How a nanobody reads one face of a bacterial enzyme

The most distinctive residue at this site is a lysine. It stands in a loop of the target beside a largely greasy surface, and it offers a positive charge to any binder that brings acids near it. The target is phosphopantetheine adenylyltransferase from Spirochaetia, an enzyme of coenzyme A biosynthesis, and the binder is a nanobody. All structures and outcomes here are computed by a structure prediction model, not measured, and real binding may differ.

The target chain reads: MIVRERTAMLPGSFDPPTNGHIDIIERSAKLYEKLYVVVADNVQKQCLFTPDERMEMLRQILKNNHNIEVVSYRGLVVDFARQHNVGVMVRGVRALVDFGYEFELAMTNKQLNPDLEILFMPTSPKYFQLRSSAIKEMAAYGADISPMVPPLVVQLMRNRIKLLTL
The starting nanobody reads: QVQLVESGGGLVQAGGSLRLSCAASGFISDYAVMHWYRQAPGKEREWVAAIIRSDGSTHYADSVKGRFTISRDNAKNTVYLQMNSLKPEDTAVYYCNVVNIIDVDDYKFYWGQGTQVTVSS

Predicted starting complex, target first:
Amino acid sequence: MIVRERTAMLPGSFDPPTNGHIDIIERSAKLYEKLYVVVADNVQKQCLFTPDERMEMLRQILKNNHNIEVVSYRGLVVDFARQHNVGVMVRGVRALVDFGYEFELAMTNKQLNPDLEILFMPTSPKYFQLRSSAIKEMAAYGADISPMVPPLVVQLMRNRIKLLTL
Amino acid sequence: QVQLVESGGGLVQAGGSLRLSCAASGFISDYAVMHWYRQAPGKEREWVAAIIRSDGSTHYADSVKGRFTISRDNAKNTVYLQMNSLKPEDTAVYYCNVVNIIDVDDYKFYWGQGTQVTVSS
Repeated sequence: MIVRERTAMLPGSFDPPTNGHIDIIERSAKLYEKLYVVVADNVQKQCLFTPDERMEMLRQILKNNHNIEVVSYRGLVVDFARQHNVGVMVRGVRALVDFGYEFELAMTNKQLNPDLEILFMPTSPKYFQLRSSAIKEMAAYGADISPMVPPLVVQLMRNRIKLLTL
Repeated sequence: QVQLVESGGGLVQAGGSLRLSCAASGFISDYAVMHWYRQAPGKEREWVAAIIRSDGSTHYADSVKGRFTISRDNAKNTVYLQMNSLKPEDTAVYYCNVVNIIDVDDYKFYWGQGTQVTVSS
């Protein structure tokens, strides 16, 4: 009997979660029996939101997706995959310009965990330009970010940006 | 900005040993992965070994297992490659590489200039 690998992970910073992230997460969830959405937790990185805040946002946004487990992880994603018996890591790809860096990172991860398959999922064309860093910058200048992020995130971003500018 | 400087290359007879060093400057994440690569004339660059900065776990290409040892000294931001039982086919320019992983969405690649290793028969 051949058992296909049915557990995947989708790691990211999600600071904040964007409509582009949610699109890839929901499409991946349809392909696998279980999907871990893994929030990166690195104390050496200044993020706009804490890992717990980012996890709670994702859990609320994804509450109707019953095969998704939102977790945080401090460490390398290949070690998470090993520890949780994850066979597939999904990465979203927006453009060929970014693919070179993603390919090199995938080669590093493959050297560290040869049993992990790394799959690239093209971003939906309507989310082609959505980057968390750009959204943070737009919010800081008062631009309307509501087309770019889930509604929950719009208000959380406004509140957080207001606190940082005072 | 990370800068990498390799040293320790040279000419050695088959069966001999060399120790390469790679000194890194600038910020290196706890999750950085430090590598040695090599490239012989007219050949593709070949991965040799990796060490994870935080826990010291190591990984090797099959061609060097049992002969080469990668190690690091985090206080000096330095990675080493101890090369024993050297063979003429180990002749190459050896490159240090650091994948400075802040997280899965925030990473950069840095390369050293290389150091020549020549193994004579």

Residues are numbered sequentially along each chain shown, so nanobody numbers may differ from the usual antibody schemes.

The lysine is the target's Lys45. In the starting model, two acids from the binder's third loop (CDR3), Asp103 and Asp106, form salt bridges with it, while Asp105 in the same loop pairs with the target's Arg91. Between these charges, the binder's Val104 sits among the target's Pro11, Gly12 and Val77. Further along CDR3, Tyr107 and Phe109 lie on a helix of the target, around Tyr101 and Leu105. CDR1 and CDR2 cover Leu76, Thr108 and Leu112, and framework residues Tyr37 and Trp47 reach Gln111. This starting design is the first template, and each variant below is compared with the template of the moment.

The first variant carries the swap Asp106Ser, in CDR3. It is predicted to be tolerated, with computed binding about level, so the template stays as it is. Asp106 forms a salt bridge with the target's Lys45; Ser106 is shorter and uncharged but still hydrogen-bonds to that lysine. The remaining polar contact, together with the neighboring Asp103, probably softens the loss of charge.

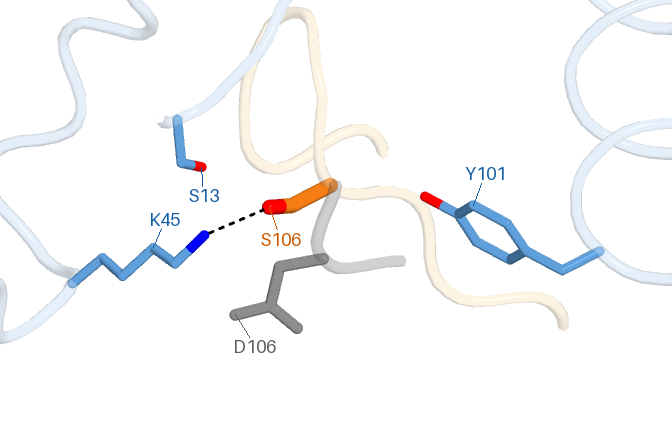
Close-up of Asp106Ser with the target's Ser13, Lys45 and Tyr101; the old side chain is gray, the new one orange and the target's residues blue. The close-ups each come from a single predicted structure, whose polar contacts are dashed; the text follows the consensus of the predictions, so the two can differ.

Next comes Ile102Pro, also in CDR3. This variant is predicted to bind more weakly, and the template is kept. Ile102 hydrogen-bonds through its backbone to the target's Asn42 and rests its side chain against Lys45. Pro102 holds no steady contact with the target. Proline has no backbone N–H and stiffens the chain, which may be why this stretch of loop no longer sits as it did.

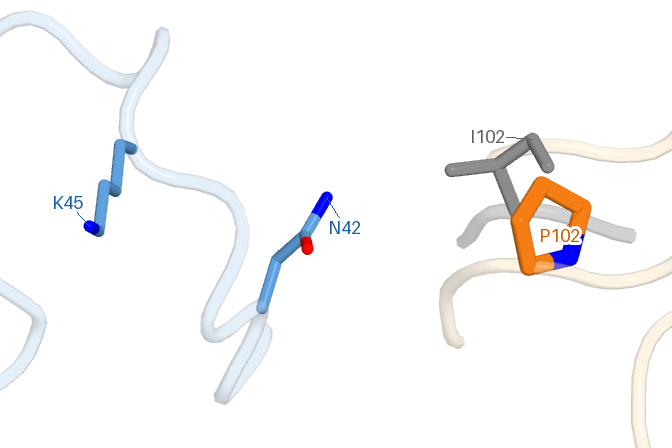
Close-up of Ile102Pro with the target's Asn42 and Lys45.

In CDR1, the swap Tyr31Ile is computed to be neutral, and the template does not change. Tyr31 touches the target's Asn42 and Gly75. Ile31 gives up Asn42 but keeps Gly75 and adds Leu76. A greasy side chain gaining a greasy neighbor plausibly offsets the loss of the larger aromatic ring.

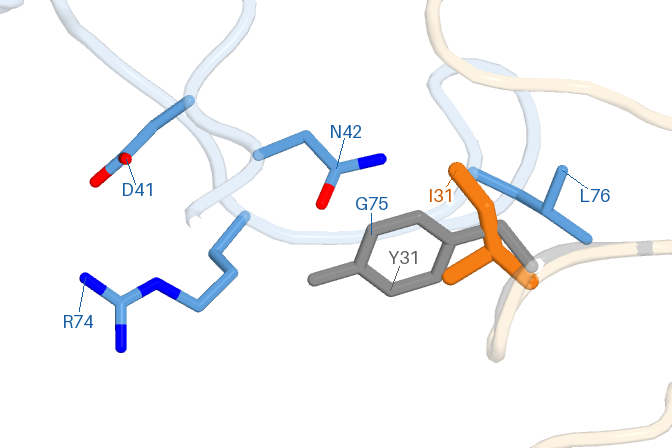
Close-up of Tyr31Ile with the target's Asp41, Asn42, Arg74, Gly75 and Leu76.

The variant with Ile102Glu returns to the position where proline was tried. The swap is predicted to be advantageous, and it becomes part of the template. Glu102 keeps the backbone hydrogen bond to the target's Asn42, but its side chain no longer rests on Lys45. Elsewhere, the backbone of Asp105 gains a hydrogen bond to the target's Tyr101. A negative charge in the neighborhood of Lys45 may help, though the model shows no direct contact between the two side chains.

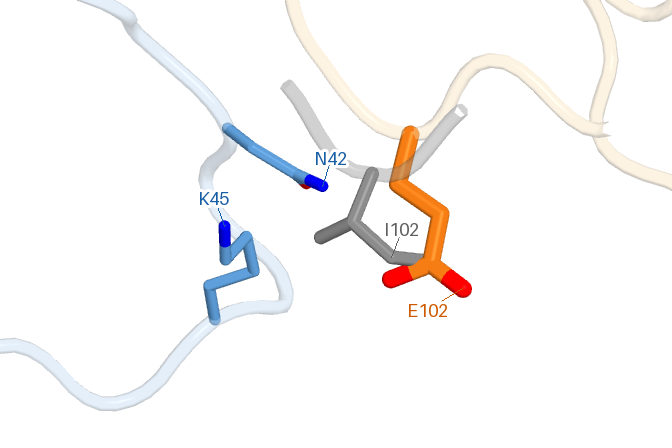
Close-up of Ile102Glu with the target's Asn42 and Lys45.

Now Val99Leu, near the start of CDR3. The swap is predicted to be severely damaging, and the template carries on without it. In the template, Val99 rests against the target's Thr108. The model does not place the variant reliably, so there are no new contacts to read. Leucine is only slightly larger than valine, but the extra bulk may be more than this spot accepts.

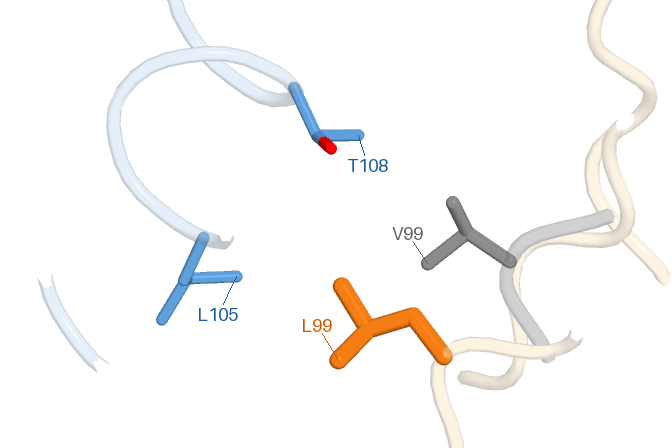
Close-up of Val99Leu with the target's Leu105 and Thr108.

At the far end of CDR3, Phe109Tyr adds a single hydroxyl group. Computed binding goes down sharply, and the template keeps Phe109, whose ring lies against the target's Tyr101, Glu104 and Leu105. With no dependable placement for the variant, the cause stays open; one possibility is that the added hydroxyl fits poorly where the plain ring sat.

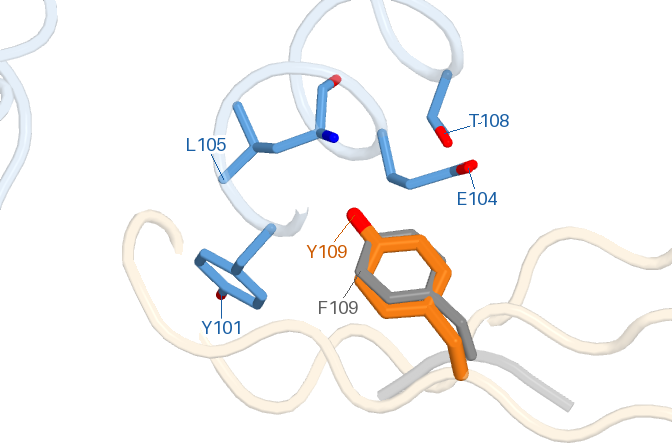
Close-up of Phe109Tyr with the target's Tyr101, Glu104, Leu105 and Thr108.

Val104Asn, at the center of CDR3, is computed to be strongly unfavorable, and the template is unchanged. Val104 is surrounded by the target's Pro11, Ala40 and Val77, all nonpolar. Asparagine is close to valine in size but polar, so burying it there probably costs more than it returns. The variant's own pose is too uncertain to confirm this.

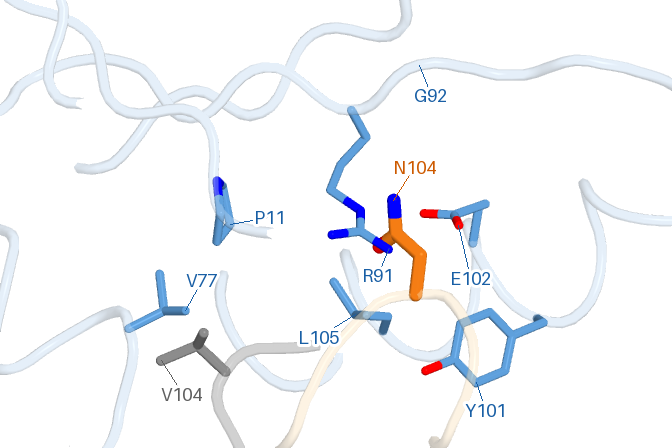
Close-up of Val104Asn, the variant laid onto the earlier design's pose, with the target's Pro11, Val77, Arg91, Gly92, Tyr101, Glu102 and Leu105.

The swap Asp103Tyr, beside Val104, is predicted to bind far more weakly, and the template retains the aspartate. Asp103 touches the target's Ala40 and forms a salt bridge with Lys45. Tyrosine removes the charge and adds a large ring. Either change could hurt, and this variant, which lacks a trustworthy pose, cannot separate them.

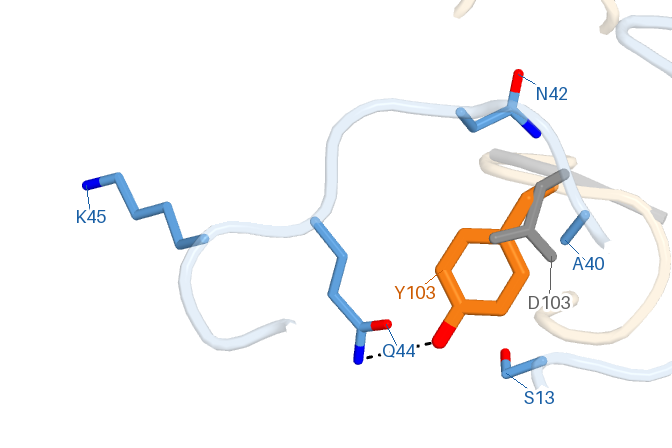
Close-up of Asp103Tyr with the target's Ser13, Ala40, Asn42, Gln44 and Lys45.

Position 102 comes up again with Glu102Thr. This variant is predicted to be much worse than the template, which holds on to Glu102. The backbone hydrogen bond to the target's Asn42 gives way to one from the threonine side chain. Around it, Asp103 and Asp106 both lose their salt bridges with Lys45, and Asp105 loses its backbone bond to the target's Tyr101. Threonine is shorter and uncharged, and the loop seems to settle differently around it.

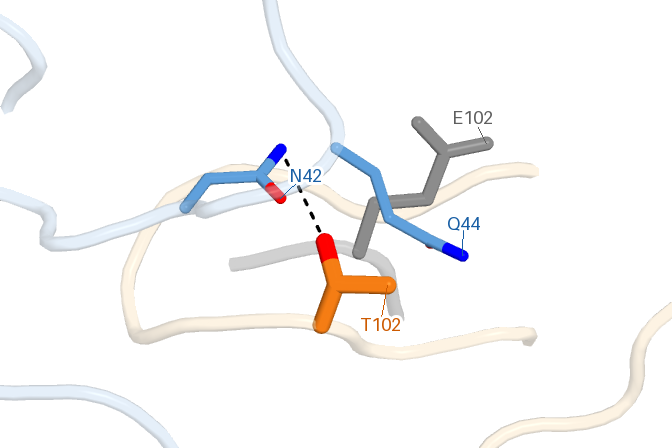
Close-up of Glu102Thr with the target's Asn42 and Gln44.

Val33Ile, in CDR1, adds one carbon to a buried side chain. It is computed to be highly unfavorable, so Val33 remains in the template. Both side chains touch the target's Leu112, but in the variant His35 loses its hydrogen bond to Gln111 and the binder's Ile101 loses Leu76. The likeliest reading is that the extra bulk pushes its surroundings slightly out of place.

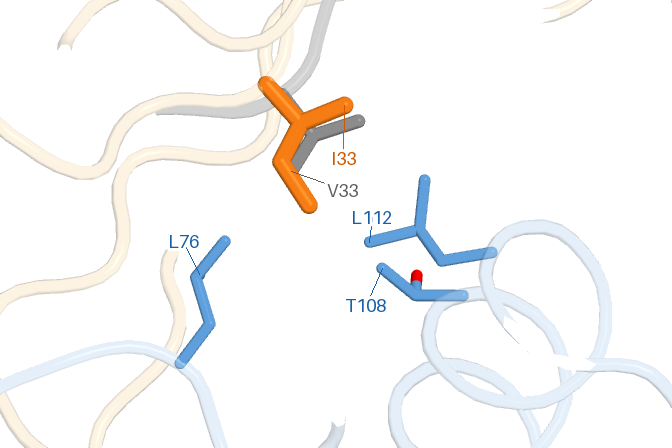
Close-up of Val33Ile with the target's Leu76, Thr108 and Leu112.

In CDR2, Ile52Thr exchanges a greasy side chain for a smaller one with a hydroxyl. Computed binding goes up, and the template now carries Thr52. Ile52 touches the target's Leu76 and Leu112, whereas Thr52 is left with Leu112 alone. Meanwhile the binder's Val33 comes to rest on Thr108. Trading one contact for another hardly accounts for the gain; the smaller side chain may simply let its neighbors settle better.

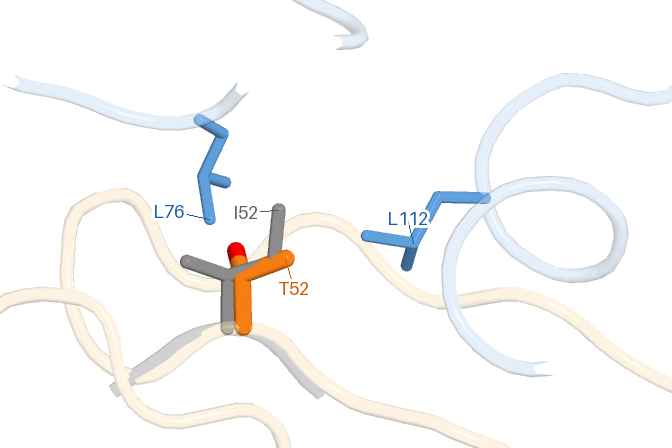
Close-up of Ile52Thr with the target's Leu76 and Leu112.

Asn100Asp changes a CDR3 residue that has no steady contact with the target. Even so, the swap is predicted to be very damaging, and the template keeps Asn100. Asp100 does not touch the target either, but contacts shift around it: Thr52 loses Leu112, Asp103 loses Ala40 and Val104 loses Val77. One more negative charge in a loop already crowded with acids may repel its neighbors and disturb the loop's shape.

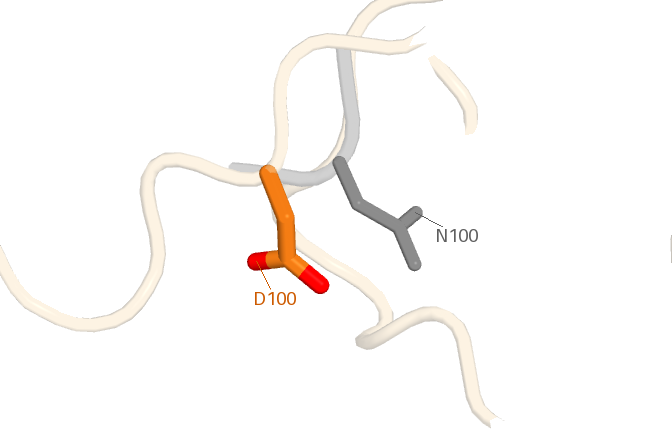
Close-up of Asn100Asp, where no target residue is close enough to be drawn.

His35Ser sits at the end of CDR1. The variant is predicted to bind more tightly, and Ser35 joins the template. His35 hydrogen-bonds to the target's Gln111, and Ser35 only grazes that residue, so the listed contacts do not explain the improvement. Relief of crowding beneath the loops is a possible cause, since serine is much smaller.

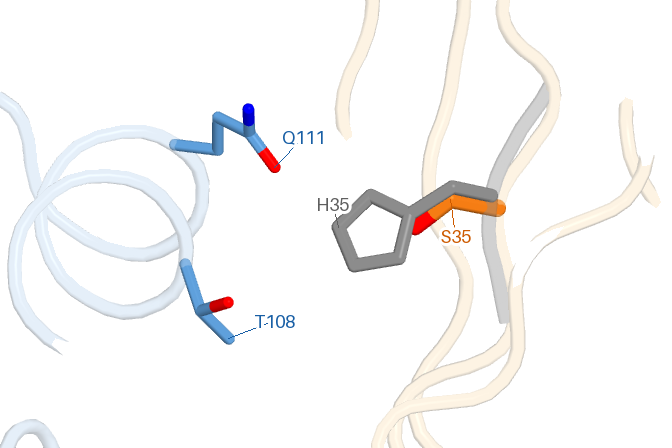
Close-up of His35Ser with the target's Thr108 and Gln111.

With Phe109Met, the aromatic ring gives way to a flexible, greasy chain. The swap is predicted to be heavily damaging, and the template keeps its phenylalanine. Met109 touches only the target's Glu104, losing Tyr101 and Leu105, and the binder's Tyr107 loses its hydrogen bond to Asn109. Greasiness alone seems not to replace a flat, rigid ring here.

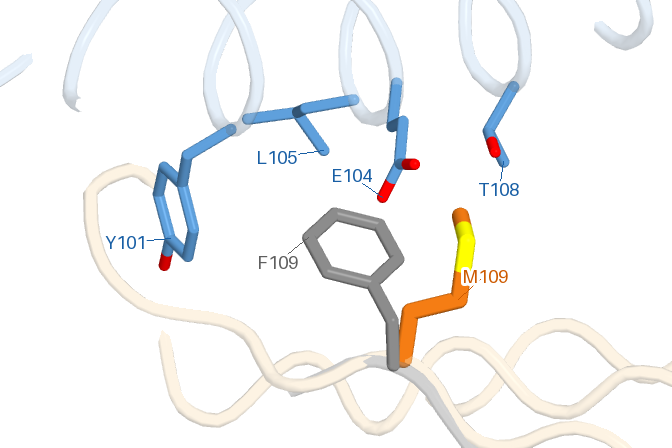
Close-up of Phe109Met with the target's Tyr101, Glu104, Leu105 and Thr108.

Glu102Asp keeps the negative charge and shortens the side chain by one carbon. Computed binding nevertheless falls steeply, and Glu102 stays in the template. The backbone hydrogen bond to the target's Asn42 survives, while Asp105 loses its backbone bond to the target's Tyr101 and Tyr107 loses Asn109. Charge at this position is evidently not enough by itself; side-chain length appears to matter too.

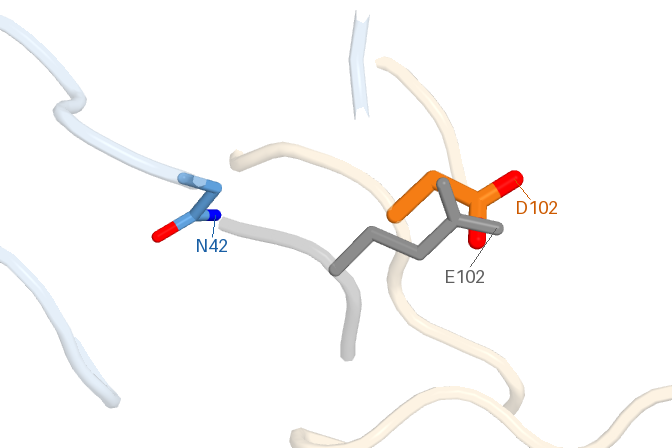
Close-up of Glu102Asp with the target's Asn42.

Asp103Gly strips position 103 of its side chain. The swap is predicted to be tolerated, at about the template's level, and the template is not altered. Gly103 only brushes the target's Asn42, and the salt bridges from Asp103 and Asp106 to Lys45 disappear, as does the one from Asp105 to Arg91. Since the loss of charge is borne here, the bulk of tyrosine is the more likely culprit in the earlier variant.

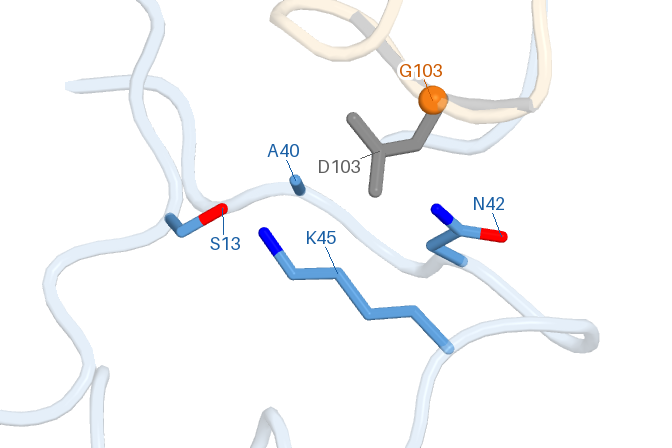
Close-up of Asp103Gly with the target's Ser13, Ala40, Asn42 and Lys45.

Phe109Trp puts a larger aromatic ring at position 109. It comes out level with the template in the computed ranking, and Phe109 is retained. Trp109 still covers the target's Tyr101, Glu104 and Leu105 and adds a hydrogen bond to Thr108, while Val33 gives up its contact with Thr108. The new bond and the lost contact may roughly cancel.

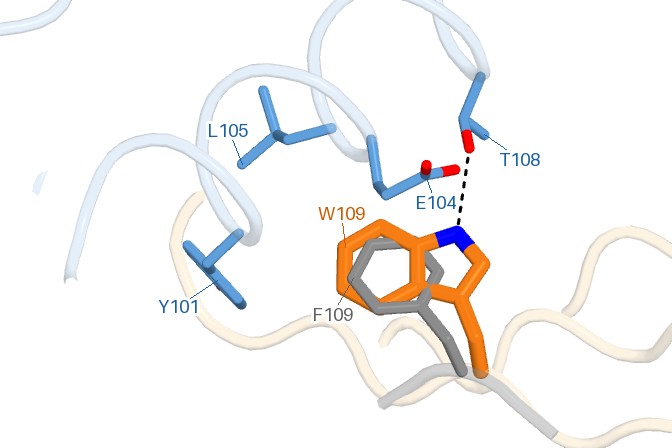
Close-up of Phe109Trp with the target's Tyr101, Glu104, Leu105 and Thr108.

The best design is therefore the template carrying Ile102Glu, Ile52Thr and His35Ser, and it is predicted to bind far more tightly than the starting nanobody.

The final nanobody reads: QVQLVESGGGLVQAGGSLRLSCAASGFISDYAVMSWYRQAPGKEREWVAAITRSDGSTHYADSVKGRFTISRDNAKNTVYLQMNSLKPEDTAVYYCNVVNIEDVDDYKFYWGQGTQVTVSS

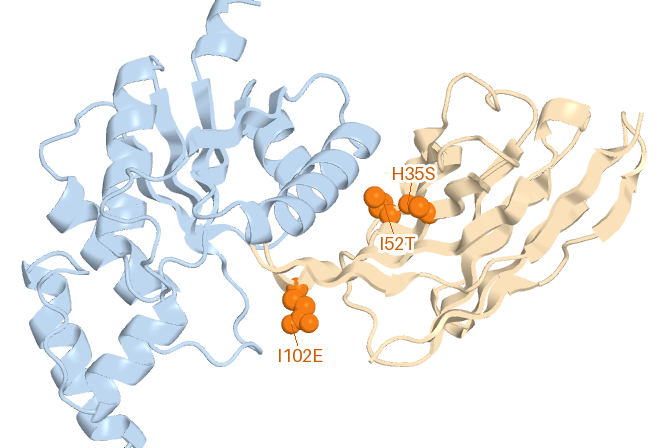
The whole final complex, with the target in pale blue, the binder in pale orange and the side chains that differ from the start as orange spheres.

What this target wants from a binder, as far as the predictions go, is a well-shaped CDR3 with snug, modest side chains around it. At 104 they favor a small greasy residue such as valine among Pro11, Ala40 and Val77, and a polar asparagine is to be avoided. At 109 they favor a broad aromatic ring over Tyr101 and Leu105: phenylalanine and tryptophan score alike, while tyrosine and methionine do not keep up, so neither aromaticity nor greasiness suffices alone. At 102, glutamate is preferred over isoleucine, proline, threonine and aspartate, which points to length and charge together.

The acids facing Lys45 suit its charge, yet no single one looks indispensable, because serine at 106 and glycine at 103 are each tolerated. Bulk at 103 is the thing to avoid, and so is an extra acid at 100. Valine is favored over its larger relatives at 33 and 99, beside Leu112 and Thr108. Threonine at 52 and serine at 35 are also favored, though their contacts do not show why, and position 31 accepts either tyrosine or isoleucine. Asp105 and Tyr107 make several contacts in the final model, but no swap tests them directly, so their importance remains an inference.